User: How does a small helical protein grip a site where greasy side chains and an exposed strand edge lie beside charged loops? It has to cover the nonpolar surface without stranding polar groups away from water. My target is the U6 snRNA-associated Sm-like protein LSm5 from Heterotrichida, and I have a 90-residue minibinder.

Target: MAYEGGGSILPLKMLDKCIGQKVWLILRDDREFCGVLKGHDEYFNMVLQEVKEYELVENQRILTTRHSILLNGANILMIVPGSEPDYDS

Starting binder: MDDEVLIIAEFRLRNEAKGNTNDESIRKLIKEIVKAANKVYKRYPDEPLLKFIIRELRELLEDVDFKEYFESGKFENLFDEIEEKYRKSQ

Co-folded model of the target and the binder:
């Protein structure tokens, strides 16, 4: 059994290493977040600081900045540790 | 760029397959995973495993009877099978 001891231990251990570091999160519905990971729980709910939120609206990428957010983990598809998107024009 | 990027997608797919009652929701999730993986690939184009995974998932979306595939339970092993196929091609 890959998860003996309960839950998805491997990705949570990787997230623990990312606390205090920048992460790039890719969610469902063309939403992305990049910010400093301050904490998380076993359901991948996350507290991020100095957050850039990217949203695709009518084929335009809209950037919104926030000081801090609590992000619901249910919609996260990918976590890219120590990274940010390269949206340069 | 490591396996942990895809571990979340794999975890999400397995949970949706357990709690979801229809194959259309799974098809939509796979389409969203492909879109997300392609965003990462554009940022890191020197990741051949990620490119391979994107191609395999796109072929799955185009060439599979999702109702039969869903009922067979093959989504639980999807990423393991893709990774093994990649490994054998090396």
């Amino acid at each position: 059994m890959a998860y003996e001891g309960g839950g998805s231990i491997l990705p949570l251990k990787m997230l623990d290493k990312c606390i205090g570091q920048k992460v790039w999160l890719i969610l469902r519905d063309d939403r992305e977040f990049c910010g400093v990971l301050k904490g998380h729980d076993e359901y991948f709910n996350m507290v991020l600081q100095e957050v850039k939120e990217y949203e695709l609206v009518e084929n335009q990428r809209i950037l919104t900045t926030r000081h801090s957010i609590l992000l619901n983990g249910a919609n996260i598809l990918m976590i890219v540790p120590g990274s940010e998107p390269d949206y340069d024009s | 760029m490591d396996d942990e990027v895809l571990i979340i997608a794999e975890f999400r797919l397995r949970n949706e397959a357990k709690g979801n009652t229809n194959d259309e929701s799974i098809r939509k999730l796979i389409k969203e995973i492909v879109k997300a993986a392609n965003k990462v690939y554009k940022r890191y184009p020197d990741e051949p495993l990620l490119k391979f995974i994107i191609r395999e998932l796109r072929e799955l979306l185009e060439d599979v009877d999702f109702k039969e595939y869903f009922e067979s339970g093959k989504f639980e092993n999807l990423f393991d099978e893709i990774e093994e196929k990649y490994r054998k091609s090396q």

Reply: The binder's first helix lies against target Leu10, Pro11, Phe44 and the stretch from Gly73 to Val80. Its second helix covers target Ile26 and Met78 and reaches the charged residues nearby. All the structures and outcomes here come from computation rather than measurement. Each candidate is built on, and compared with, the best design so far, which I call the template.

User: I need a binder at least as good as the template. Does R12L clear that bar?

Reply: Yes, it is predicted to match it. In the first helix, Arg12 hydrogen-bonds to the backbone of target Gly73, Ala74 and Ile76. Leucine cannot make those bonds but still rests against Ala74, and new contacts from neighboring binder residues may compensate. The template stays.

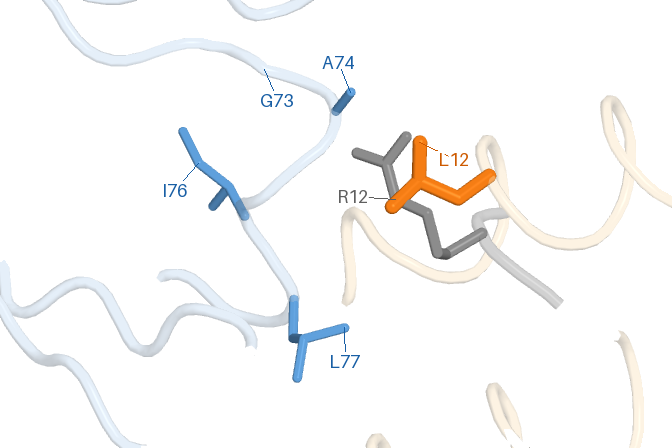
R12L beside target Gly73, Ala74, Ile76 and Leu77, with the old side chain gray, the new one orange and target residues blue. Throughout, dashed lines are the polar contacts of just the one model drawn; a bond that most other predictions lack is treated as absent in the text.

User: What's the binding verdict on I8L?

Reply: Favorable: stronger predicted binding. Leucine meets the same nonpolar target residues as isoleucine, Phe44, Ile76, Leu77 and Ile79, while binder Phe11 gains contact with target Pro11. Moving the branch farther from the backbone may improve the fit, and leucine generally suits helices. I8L joins the template.

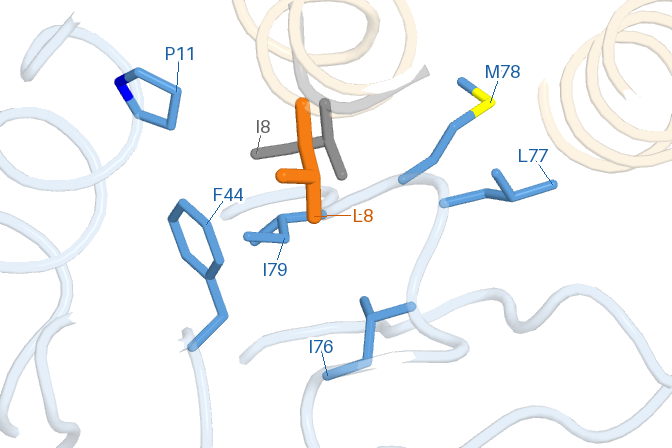
I8L among target Pro11, Phe44, Ile76, Leu77 and Ile79.

User: Evaluate the effect of D3L on affinity.

Reply: Predicted affinity drops sharply. Binder Asp3 sits in a loop with no lasting target contact, and leucine only grazes target Val80. The binder shifts, its Leu6 reaching target Met14 and Ile79 while its Ile7 leaves target Leu10 and Pro11, apparently a poor exchange.

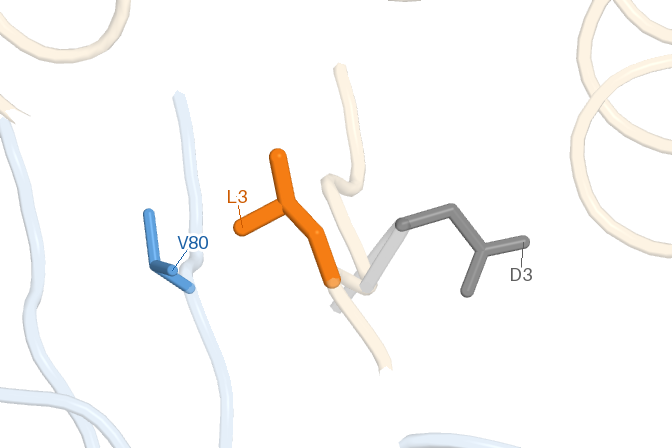
D3L near target Val80, with the old binder laid onto the new pose.

User: Do D2K, D3L and I7V together strengthen binding?

Reply: Yes, modelled binding strengthens. In the first helix, Val7 keeps isoleucine's contacts with target Leu10 and Pro11 and adds Met14. Binder Lys39 gains a hydrogen bond to the backbone of target Asp30. Neither loop residue, Lys2 or Leu3, engages the target steadily. No single change can take the credit, and the contacts don't explain why D3L is tolerated here. All three enter the template.

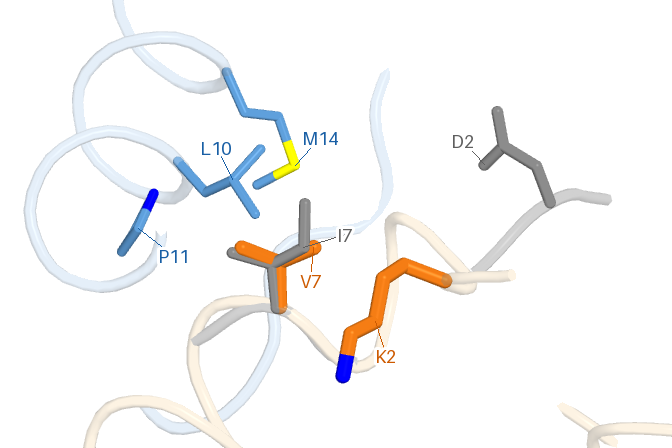
I7V and D2K, with target Leu10, Pro11 and Met14.

User: I only have budget for improvements. Does V7I with R12Q and R43K qualify?

Reply: It doesn't; predicted binding goes down. In a shifted pose, binder Ile7 trades target Leu10, Pro11 and Met14 for Met1, Tyr3 and Met78. Binder Gln12 still bonds to the target backbone. In the second helix, Lys43 forms a salt bridge with target Asp86 but lacks arginine's contacts with Trp24 and Pro85. Losses in either helix could matter.

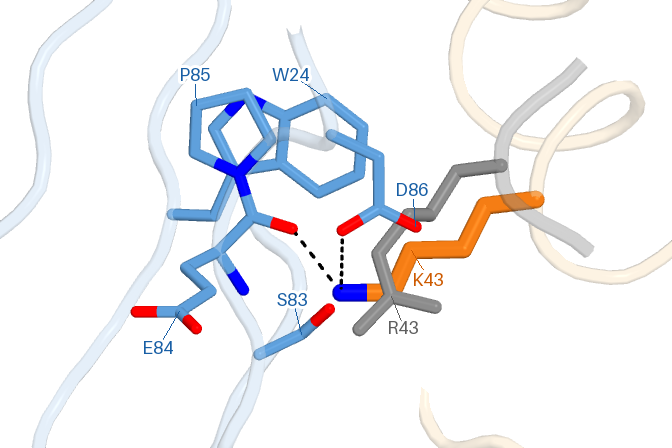
R43K beside target Trp24, Glu84, Pro85 and Asp86.

User: Is L29A at least as good as the template?

Reply: No, it is predicted to fall far short. Leu29, in the second helix, only brushes target Arg28 and Leu77, and alanine reaches neither. Binder Leu8 and Ile33 also lose target Leu77, so Leu29 may brace the residues that form the interface.

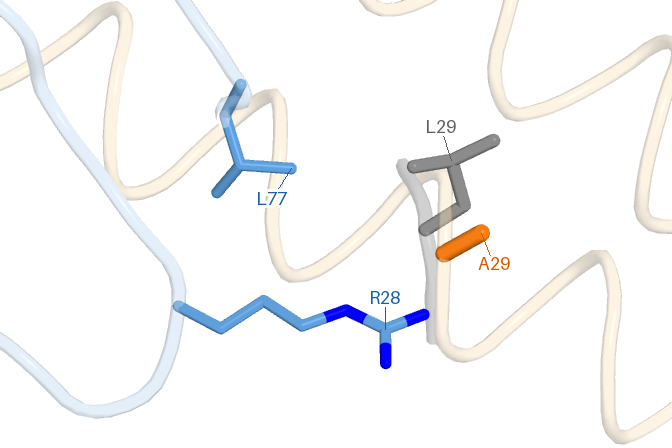
L29A near target Arg28 and Leu77.

User: What's the verdict on F11E?

Reply: Unfavorable: weaker computed binding. The ring of Phe11, in the first helix, lies against target Pro11 and Phe44, whereas glutamate finds no stable partner. A carboxylate is costly to remove from water, which probably makes it a poor match for this nonpolar patch.

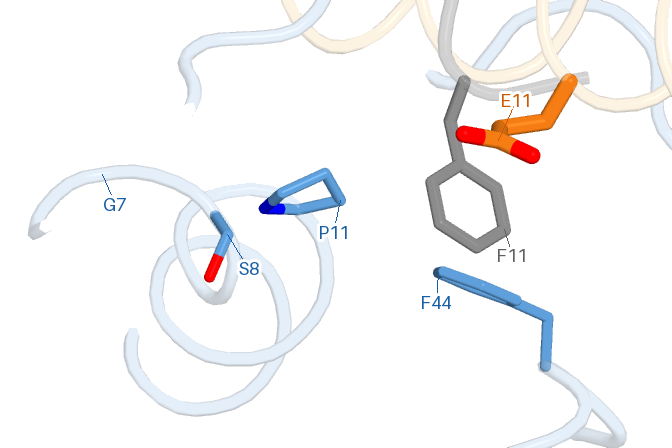
F11E with target Gly7, Ser8, Pro11 and Phe44.

User: Evaluate the combined effect of F11Y, R12A and A36K.

Reply: Expected affinity decreases greatly. Binder Tyr11 keeps target Phe44 but loses Pro11, and binder Ala12 gives up arginine's hydrogen bonds. In the second helix, Lys36 retains alanine's contacts with target Ile26 and Met78, adds Leu77 and bonds to the backbone of Leu27 and Asp29. Binder Lys35 meanwhile loses its salt bridge to target Asp30. The new contacts evidently don't repay the combined losses.

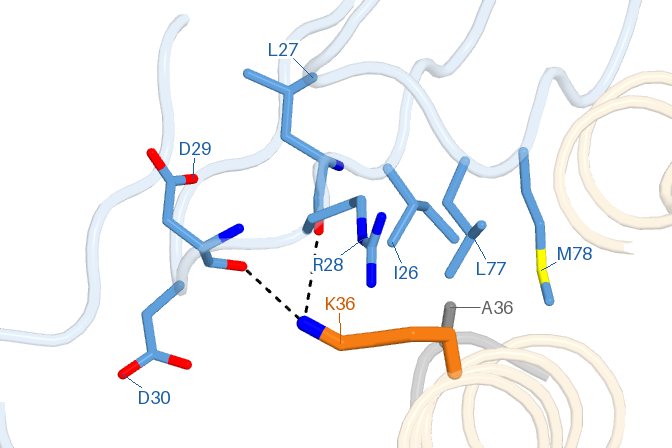
A36K among target Ile26, Leu27, Asp29, Leu77 and Met78.

User: Does K35V strengthen binding?

Reply: No, predicted binding stays about the same. Lys35, in the second helix, forms a salt bridge with target Asp30, which valine merely skims. That pairing seems dispensable, perhaps because water satisfies the charges nearly as well. The template keeps lysine.

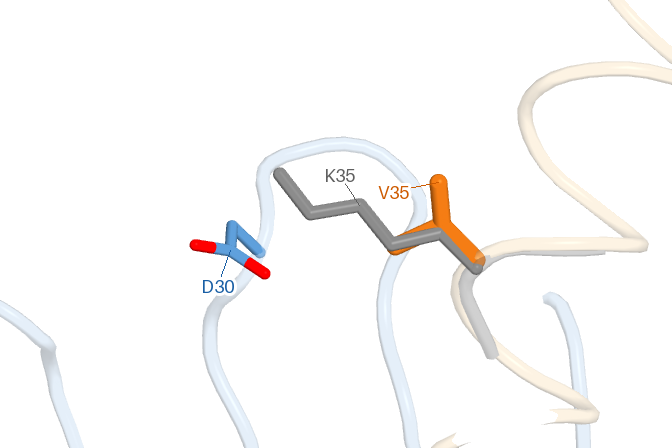
K35V beside target Asp30.

User: Does the candidate with L6E, A36V and R43Y earn a place in my budget?

Reply: It doesn't; modelled binding falls steeply. In the first helix, Glu6 loses leucine's contact with target Met78. Binder Val36 meets target Ile26 and Met78 as alanine does. Binder Tyr43 keeps target Trp24, Pro85 and Asp86 but lacks arginine's bond to the Glu84 backbone. Lost nonpolar cover and that missing bond are plausible causes, though their effects can't be separated.

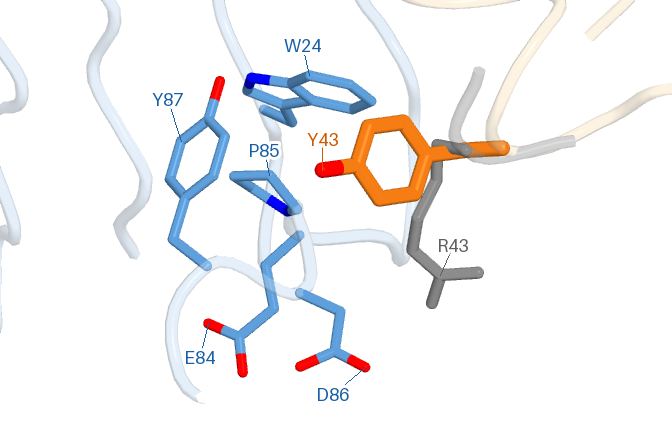
R43Y with target Trp24, Glu84, Pro85 and Asp86.

User: Does F11G clear the bar set by the template?

Reply: No, the prediction puts it far below. Glycine leaves no side chain to cover target Pro11 and Phe44. The binder moves, and its Leu8 and Ile33 lose target Leu77. As with glutamate, removing the ring appears costly, and glycine's flexibility may also loosen the helix.

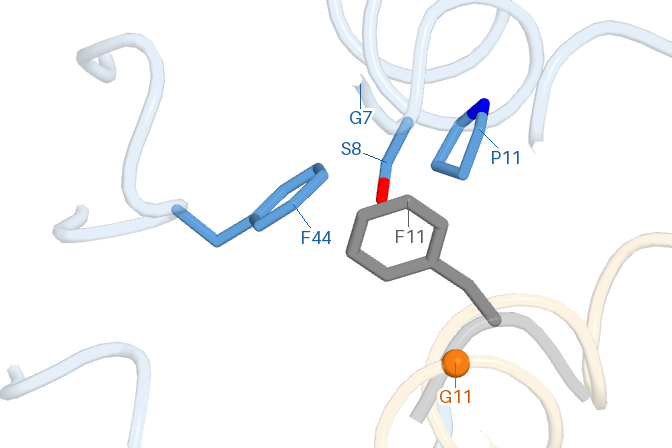
F11G with target Gly7, Ser8, Pro11 and Phe44.

User: What's the binding verdict on E76K?

Reply: Unfavorable: much weaker predicted binding. Position 76 is in the binder's fifth helix, where neither residue holds a target contact. Yet the pose shifts, and binder Ile33 and Lys35 lose their packing against target Leu77 and Asp30, respectively. The contacts don't explain how this charge reversal acts.

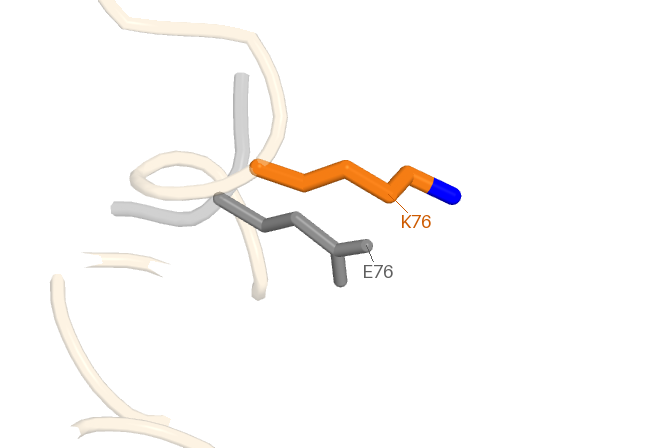
E76K, with the old binder laid onto the new pose and no target residue close enough to draw.

User: How do E4W, V5M and A37F affect affinity?

Reply: Computed affinity decreases. Binder Trp4 touches target Met14 as glutamate does, binder Met5 adds target Tyr3 and Met78 to Val80, and binder Phe37 presses on target Met78, which alanine hardly reaches. However, the pose moves, and binder Leu6, Val7 and Ile33 lose nonpolar contacts. The added bulk may displace existing packing.

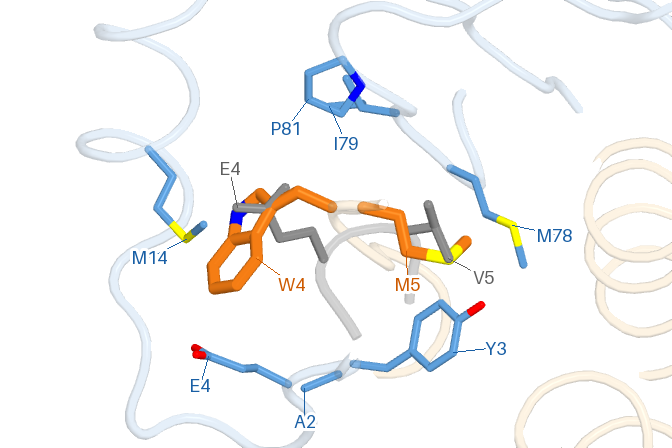
E4W and V5M, with target Tyr3, Met14, Met78 and their neighbors.

User: Does R12A alone strengthen binding?

Reply: No, binding is predicted to weaken. Alanine loses arginine's bonds to target Gly73 and Ile76 and scarcely reaches Ala74, and the binder shifts. Leucine also lacks those bonds yet holds level in the starting design, so having enough side chain to pack here may matter more than the bonds.

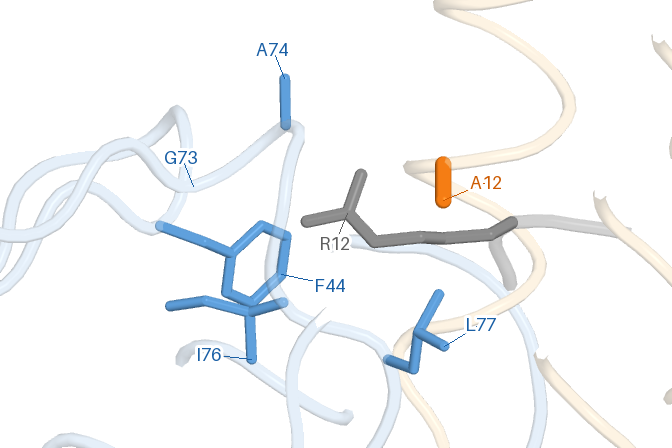
R12A near target Gly73, Ala74, Ile76 and Leu77.

User: Does A9G with E32R and A37Q qualify as an improvement?

Reply: It doesn't; expected binding plunges, and the binder sits in a different pose. Binder Ala9 nestles against target Leu77 and Met78 and makes a backbone hydrogen bond with Leu77, while binder Glu32 pairs with target Arg28. None of the replacements, including Gln37, keeps a target contact. A looser helix and repulsion between arginines could both contribute.

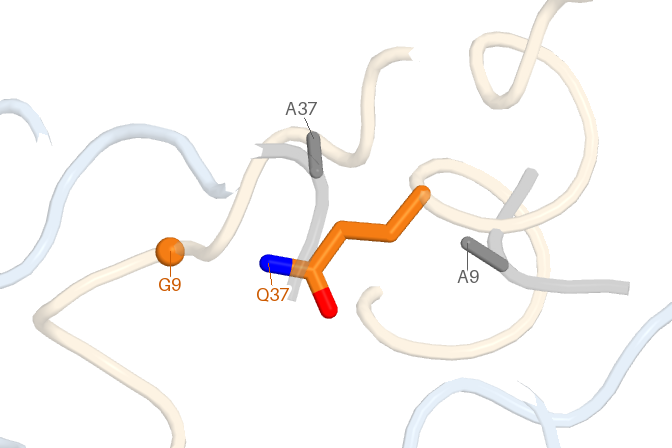
A9G and A37Q, with the old binder laid onto the new pose and no target residue close enough to draw.

User: Does the combination of V5N, E32D and Y44N at least match the template?

Reply: No, its predicted binding is far weaker. Binder Asn5 replaces valine's packing against target Val80 with glancing contacts. Binder Asp32 keeps the salt bridge to target Arg28 but no longer lies along it, and the loop residue Asn44 loses tyrosine's hydrogen bond to target Ser83. Greater polarity at 5 and shorter reach at 32 and 44 may add up.

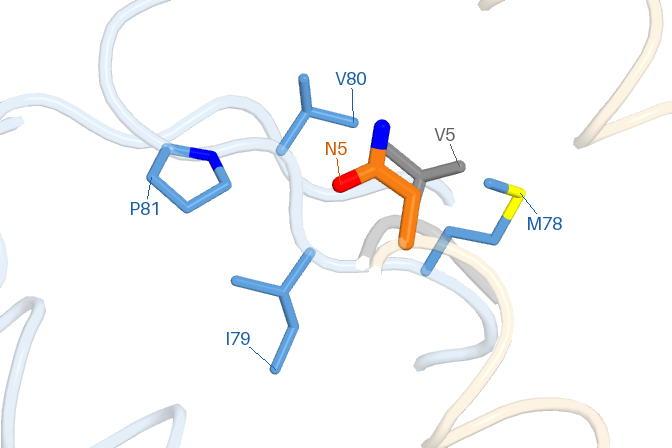
V5N beside target Met78, Ile79, Val80 and Pro81.

User: What's the verdict on A37W, V40E and Y44M?

Reply: Unfavorable: far weaker predicted binding. No reliable placement emerges, so the new contacts are unknown. In the template, Ala37 and Val40 lightly touch nonpolar target residues, including Met78, and Tyr44 bonds to target Ser83. A bulky ring and a charge may be hard to fit against that surface.

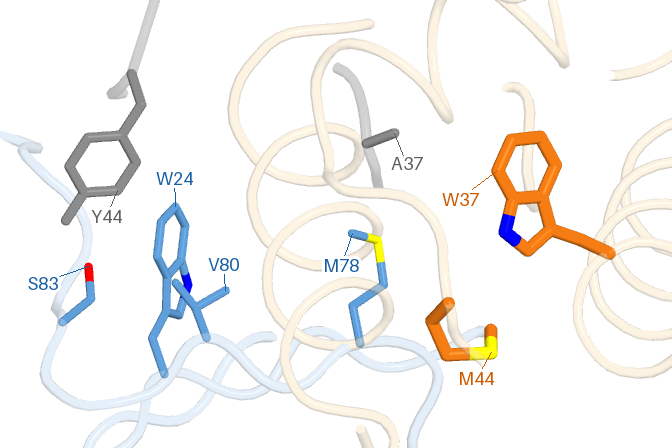
Y44M and A37W laid onto the earlier design's pose, with target Trp24, Met78, Val80 and Ser83.

User: Evaluate R12I, E32K and R43Y together.

Reply: Modelled affinity decreases sharply. Binder Ile12 exchanges arginine's hydrogen bonds for packing against target Ile76 and Leu77. Binder Lys32 bonds to the backbone of target Arg28 but forfeits the salt bridge, and binder Tyr43 bonds to the backbone of target Asp86 instead of Glu84. A positive charge facing Arg28 is again a suspect, though it isn't isolated.

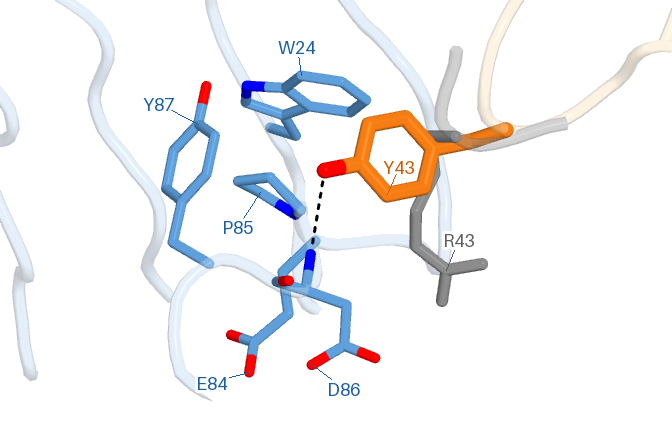
R43Y beside target Trp24, Glu84, Pro85 and Asp86.

User: Does V5R with A9Q and R12K qualify for my budget?

Reply: It doesn't; predicted binding goes far down. Binder Arg5 spreads from target Val80 onto Ile79 and Pro81. Binder Gln9 still bonds to target Leu77 but loses Met78, and binder Lys12 keeps arginine's hydrogen bonds without resting on target Ala74. Binder Leu8 and Ile33 also leave target Leu77, suggesting that the longer side chains at 5 and 9 disturb a close fit.

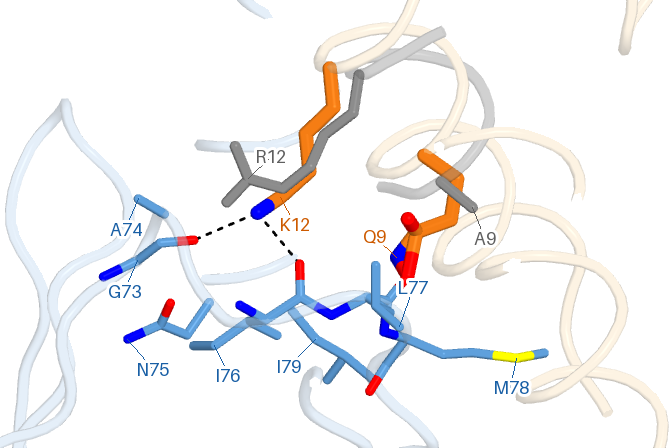
R12K and A9Q along target Gly73 through Ile79.

User: Which design is best overall?

Reply: The template carrying D2K, D3L, I7V and I8L. It is predicted to bind far better than the start, and its interface is modelled with confidence.

Its sequence: MKLEVLVLAEFRLRNEAKGNTNDESIRKLIKEIVKAANKVYKRYPDEPLLKFIIRELRELLEDVDFKEYFESGKFENLFDEIEEKYRKSQ

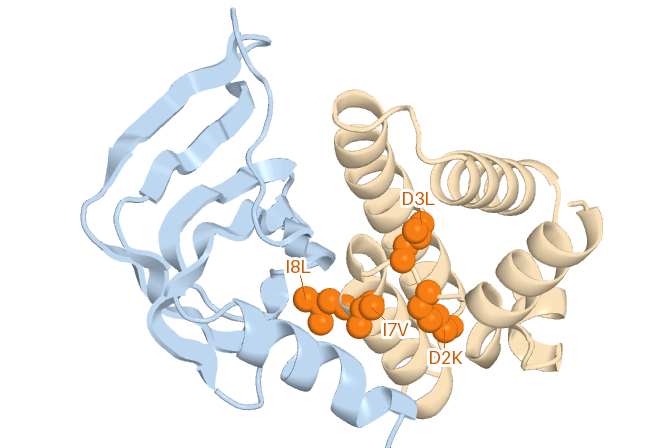
The whole final complex, with the target pale blue, the binder pale orange and side chains that differ from the start as orange spheres.

User: What does this target want from a binder?

Reply: The predictions favor a closely fitted nonpolar face on the first helix. Single changes support leucine at 8, against target Phe44, Ile76, Leu77 and Ile79, and phenylalanine at 11, over target Pro11 and Phe44. Position 12 seems to need enough side chain to cover target Ala74, as arginine and leucine do. Combined changes point more tentatively to binder Val5, Leu6, Val7 and a small Ala9.

In and just after the second helix, they favor Leu29 as a likely support. Less certainly, they favor Glu32 opposite target Arg28, small residues at 36 and 37, Arg43 against target Trp24 and the Glu84 backbone, and Tyr44 reaching target Ser83. The salt bridge from binder Lys35 appears optional.

They argue against removing the ring at 11 or trimming 12 or 29 to alanine, and probably against adding charge or bulk to the nonpolar face or a positive charge at 32. Binder positions 3 and 76 show that a change outside the interface can also alter the pose and lower predicted binding.